User: A tryptophan sits on a strand at this site on Septum-promoting GTP-binding protein 1 from Kickxellomycotina. How does my 69-residue minibinder meet it?

Target: MNSKSIYPEDSRTNENQVPQSLLGDPQIGKTTLMVKYVEGKYEPDYIQTLGVNFMEKSIILRSTKITFSIWDLGGEQEFVNMLPIVCNDATAILFIFDLTRKATLNSIRQWYKQARGFNDSAIPMLIGTKYDEFINSEHITFEEQQIITEHARVYARAMNAPLVFCSSLLSINVNKIFKIVLGKAFDLKLNFSEISNIGEPILEFQNC

Starting binder: KLTKEERRRNGRRFRKIYRALKKLSEEQLQEFLELLLKVGGKPISEMIEAYRKFLIENGVPPEELKDIN

This is the structural model for those sequences.
Amino acid sequence: MNSKSIYPEDSRTNENQVPQSLLGDPQIGKTTLMVKYVEGKYEPDYIQTLGVNFMEKSIILRSTKITFSIWDLGGEQEFVNMLPIVCNDATAILFIFDLTRKATLNSIRQWYKQARGFNDSAIPMLIGTKYDEFINSEHITFEEQQIITEHARVYARAMNAPLVFCSSLLSINVNKIFKIVLGKAFDLKLNFSEISNIGEPILEFQNC
Amino acid sequence: KLTKEERRRNGRRFRKIYRALKKLSEEQLQEFLELLLKVGGKPISEMIEAYRKFLIENGVPPEELKDIN
């Protein structure tokens, strides 16, 4: 008898993988977020040459090596046929929008619908990028910040998804996104508090 | 509809393909992009066979591509 149930064991392939997909419109900082997490670098000019970027990052969880396999799908229409590749085996799907461009939040409805067609069991997350610009822009009032935040909450609730606002430039909440993925994938208690005040970098994950 | 095991197997096959792509030159990667767009939407087995063939033709040792079948 084997009672090592804290991790699913399928050692036939030697894979402790957490496949994840980043979905969202072009030019929202999706690739920048992945590169920031995996390589620790802010690379806003990173060029996606394959229609899909793939990166891996290994972490240690309780003396076990876990590998995050992160697929970054180009947001352009010509790459839509790649959705099965990036979504089919995903443990988590991160739906990403740009906090400074409301249209990119509106697009999340279609991205979510399409992704659910290929994988309806993956852990969803809703991620707003460019928080630094969102909070510091002269063209975005506090009232507008409130409206966008409340709109994002409606989507997150409908998706049963955590909501995270992040900044790759300022390193705000980037690592916590992936800690939430890990916590939900392995049913772990997270040791950080939520952030829910308008104008702060939203981090809501407990009601999902 | 694919089973959970079939989805995991395809995930392993695509990860192996994309790890091998990192060994290619920028010119070879542009050629791969053309192939990707050409075979996109085909059955997964046809896509994987086309990608495997491309990698071998571009210098990836076949032993690195075991179990992509």

Advisor: Binder F14 and Y18, on helix 1, rest against that tryptophan, target W71, while helix 2 covers target L50, F79 and M82. All structures and binding outcomes here are computed, not measured.

User: Taking that binder as the parent sequence, estimate whether R15K+R19E improves, impairs or maintains binding.

Advisor: It likely impairs binding. On helix 1, R15 forms salt bridges with target E15 and D89 and a hydrogen bond with Q17. In a shifted pose, lysine loses these, stays against target F54 and takes over R19's partner, target E56. Binder E19 has no stable partner.

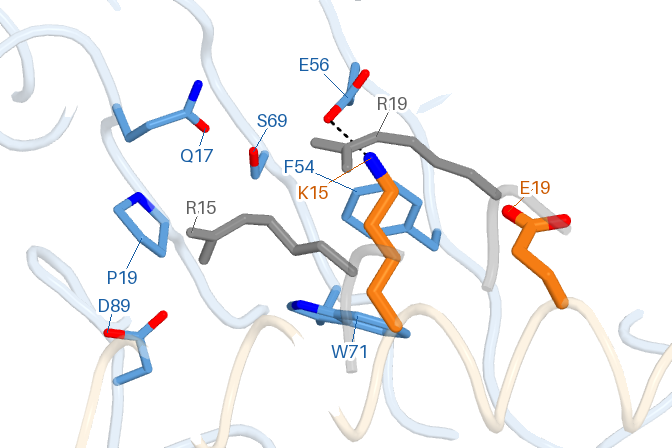
R15K+R19E, with old side chains gray, new ones orange, and target residues including Q17, F54, E56 and D89 blue. These views use one predicted model apiece and draw its polar contacts as dashes; the description keeps to bonds found in a majority of the models.

User: Does binding get worse or better with R19N+L29N?

Advisor: Worse, the prediction says. Neutral N19 loses the salt bridge to target E56, and N29 puts a polar helix 2 side chain against target L50. The binder shifts, and its R15 lets go of target Q17 and D89.

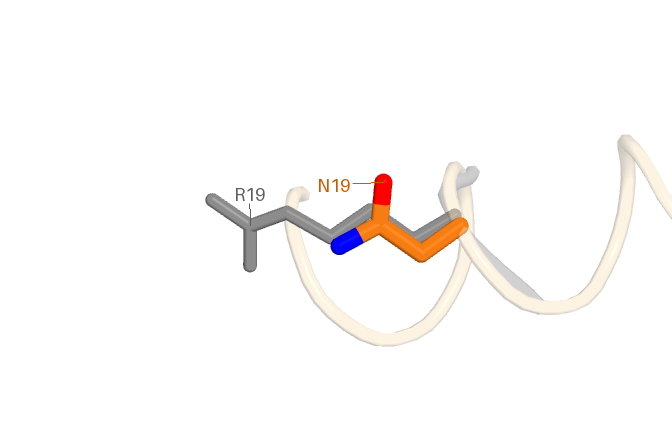
R19N, with the old binder laid onto the new pose and no target residue near enough to draw.

User: Is R8A+Y18L an upgrade over the parent sequence?

Advisor: No, it's a predicted downgrade. Binder position 8 only grazes target D89 either way. Leucine keeps Y18's contacts with target V52, F54 and W71 but misses L50, and the pose shifts. An aromatic ring may fill this broad hydrophobic patch better.

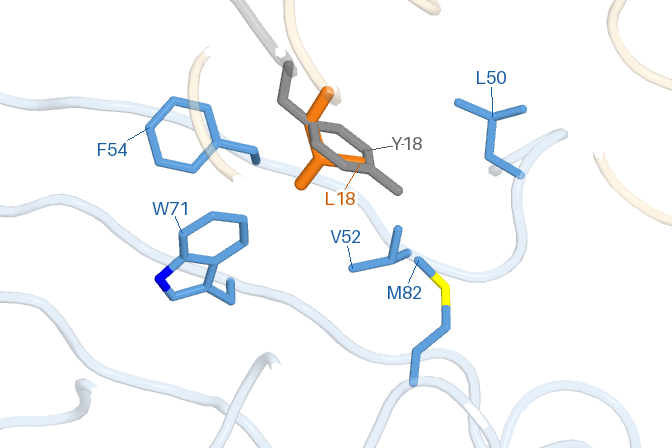
Y18L beside target L50, V52, F54 and W71.

User: Does F14L+Q30H strengthen binding?

Advisor: Yes, it strengthens predicted binding, and this mutant becomes the parent sequence. L14 keeps the hydrophobic contact with target W71 and I85, while H30 on helix 2 loses a faint touch on target T49. Binder R7 gains hydrogen bonds to target N88 and F118, and binder I44 reaches N88. The helices may seat better, though neither substitution is tested alone.

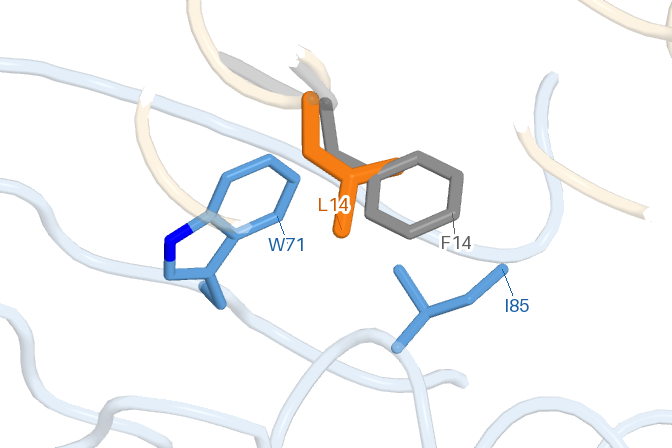
F14L beside target W71 and I85.

User: What happens to affinity with R12N+G41N?

Advisor: Predicted affinity falls sharply. In the parent sequence, R12 on helix 1 pairs with target D10, and loop residue G41 makes a backbone hydrogen bond with target N81. Both links vanish as the pose shifts. Asparagine lacks arginine's charge and may restrict a loop that glycine leaves flexible.

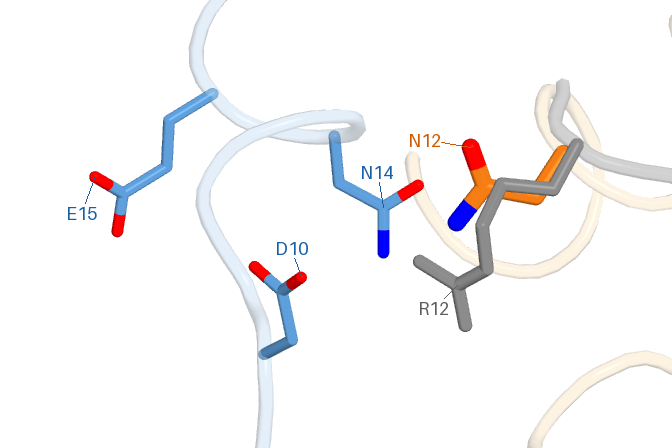
R12N near target D10, N14 and E15.

User: Estimate whether R8Y+L36V improves, impairs or maintains binding.

Advisor: It is expected to improve binding, so both substitutions join the parent sequence. Y8 on helix 1 brushes target D10 and D89, where arginine brushes only D89. V36 on helix 2 sits against target M82, as leucine does. These similar contacts don't explain the gain.

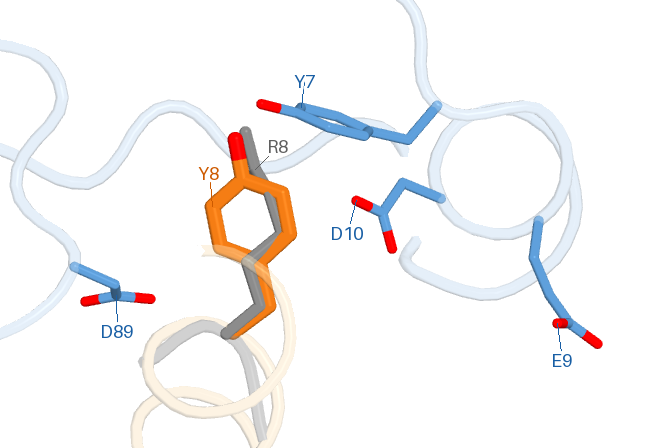
R8Y near target Y7, E9, D10 and D89.

User: Can you tell me whether binding gets worse or better with K1H+Y8G?

Advisor: Neither, by the prediction, so the parent sequence stays. The binder's first residue has no lasting contact in either form, and glycine gives up only Y8's glancing touches on target D10 and D89. The tyrosine ring therefore seems dispensable.

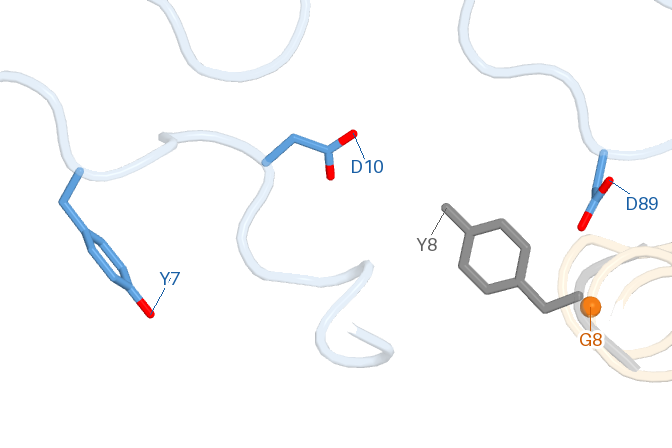
Y8G near target Y7, D10 and D89.

User: Is R15H+Y51L an upgrade?

Advisor: No, it's a large predicted downgrade, and the mutant cannot be placed reliably on the target. In the parent sequence, R15 engages target Q17, F54 and D89, while Y51 on helix 3 skims target I85. Shorter, mostly neutral histidine probably cannot replace arginine, though Y51L may contribute.

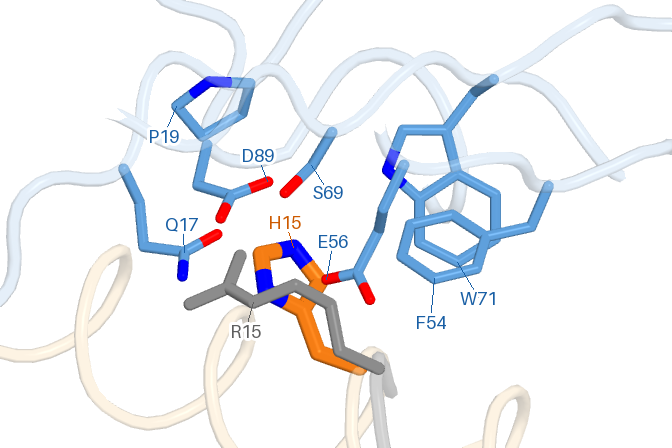
R15H with target residues including Q17, F54 and D89.

User: Does K4S+R7H strengthen binding?

Advisor: No, predicted binding stays about the same, and the parent sequence is kept. On helix 1, K4 has no steady partner and R7 hydrogen-bonds to target N88 and F118. The mutant sits differently, with H7 against target E143, E144 and I147 and S4 just reaching E143. The new contacts may offset the lost ones.

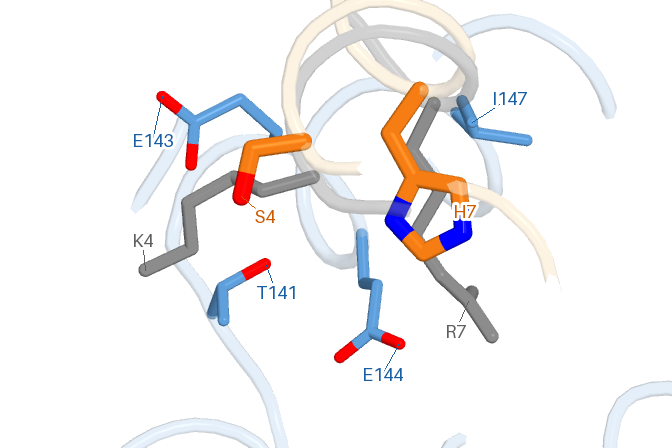
K4S+R7H near target E143, E144 and I147, with the old binder laid onto the new pose.

User: What happens to affinity when R7S+G11S is introduced?

Advisor: Computed affinity falls steeply. Binder R7's hydrogen bonds are lost, and in a different pose both serines meet target I147, with S11 also against target Q146. G11 on helix 1 originally lies close to target N88 and D89, so a side chain there might crowd that arrangement.

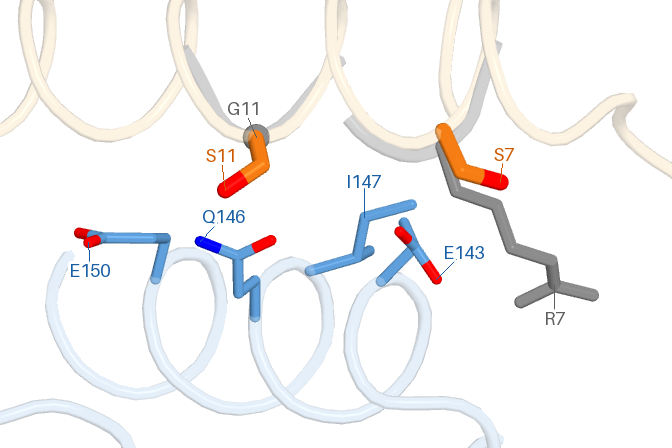
R7S+G11S near target Q146 and I147, with the old binder laid onto the new pose.

User: Estimate the effect of L29A+L37E on binding.

Advisor: It is predicted to impair binding. These helix 2 leucines cover target L50 and F79, respectively. Alanine only grazes target T49 and L50, and charged glutamate leaves F79. Reduced hydrophobic burial is a plausible cause, especially as binder M47 also loses target P84.

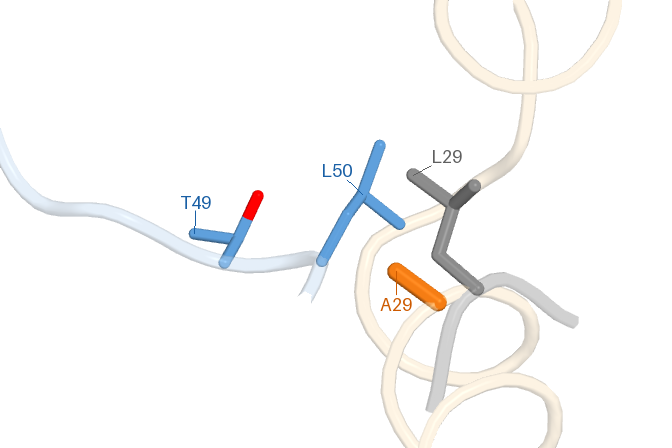
L29A beside target T49 and L50.

User: Is binding worse or better with R7H+G41W?

Advisor: Much worse, as modelled, with no trustworthy bound arrangement. In the parent sequence, R7 holds target N88 and F118, and G41 lightly touches target N81. Since R7H is tolerated alongside K4S, a bulky tryptophan in the loop is a reasonable suspect, though the pair may act together.

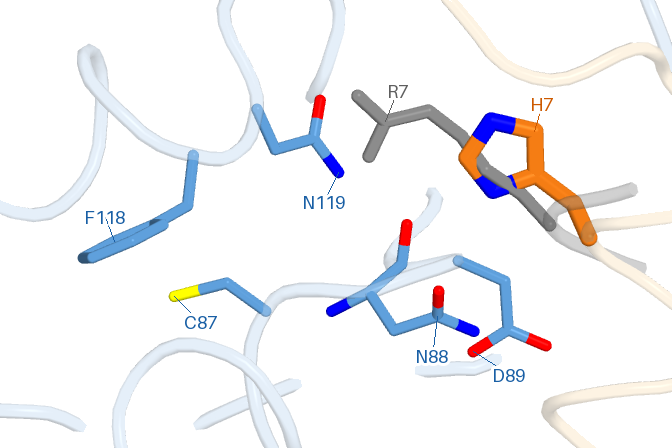
R7H near target N88, D89 and F118.

User: Is R15Q+N69H an upgrade over the parent sequence?

Advisor: No, it's a major predicted downgrade. Binder R15's contacts with target Q17, F54 and D89 give way to a different pose with glutamine against target M55. The binder's last residue makes no stable contact either way, so the loss of arginine's charge and reach is the likelier explanation.

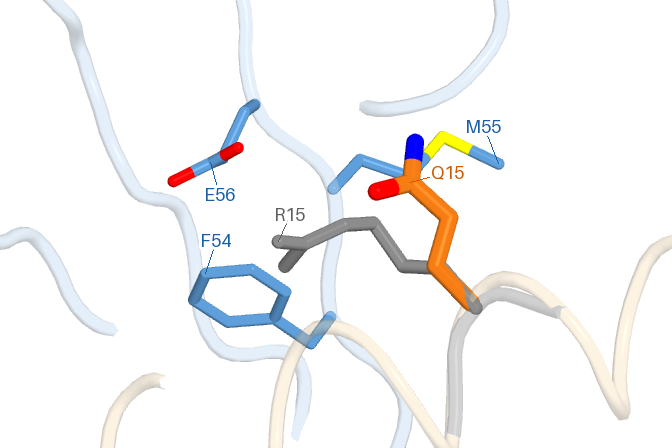
R15Q near target F54, M55 and E56, with the old binder laid onto the new pose.

User: Does L14G+V36L strengthen binding?

Advisor: No, predicted binding gets far weaker, and no dependable pose emerges. V36L restores the leucine that meets target M82 in earlier designs. L14G removes the side chain covering target W71 and I85 and may also loosen helix 1, which makes it the more plausible cause.

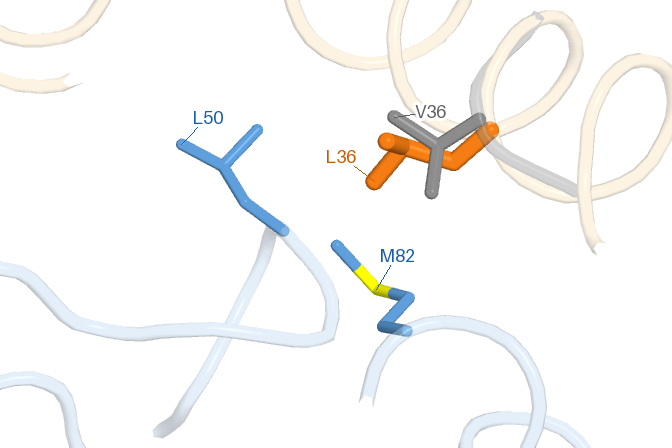
V36L near target L50 and M82, with the mutant laid onto the earlier design's pose.

User: What happens to affinity with Y8N+R15S?

Advisor: Expected affinity drops greatly, and the binder's placement is uncertain. Binder Y8 makes only marginal contact, whereas small, neutral serine at position 15 presumably cannot span target Q17, F54 and D89 as arginine does. Every mutant replacing R15 fares worse, although each carries a second substitution.

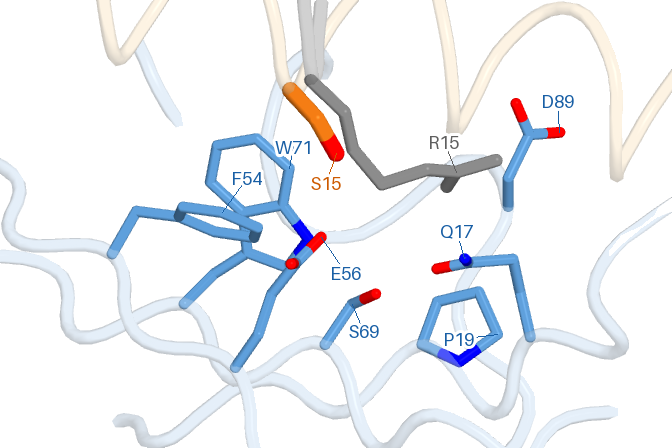
R15S with target residues including Q17, F54 and D89.

User: Which design is best overall?

Advisor: The one carrying F14L+Q30H and R8Y+L36V. It is predicted to bind far better than the start, with a confidently modelled interface.

Final binder: KLTKEERYRNGRRLRKIYRALKKLSEEQLHEFLELVLKVGGKPISEMIEAYRKFLIENGVPPEELKDIN

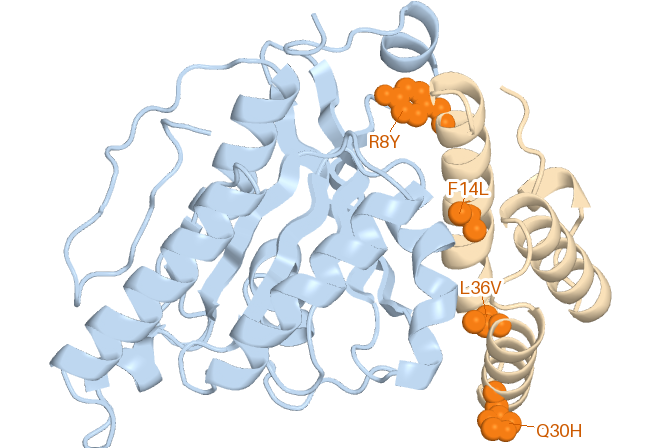
The final complex, with the target pale blue, the binder pale orange and side chains that differ from the start as orange spheres.

User: What does this target want from a binder?

Advisor: The predictions favor a hydrophobic core edged with arginines. On helix 1, that means leucine at 14 against target W71 and I85, and an aromatic residue at 18 over target V52, F54 and W71. Binder R15 reaches target Q17 and D89, and binder R19 pairs with target E56. Binder R7 bonds to target N88 and F118, though histidine there is tolerated in one mutant with another pose.

On helix 2, the favored design puts leucines 29 and 33 against target L50, valine 36 against target M82 and leucine 37 against target F79. Helix 3 adds nonpolar I44 and M47 around target I85.

Because the substitutions come in pairs, individual roles remain inferences. Still, the predictions favor keeping glycine at binder positions 11 and 41, and they discourage replacing arginine at 12, 15 or 19, stripping the side chain from 14, or putting small or polar residues in place of leucines 29 and 37.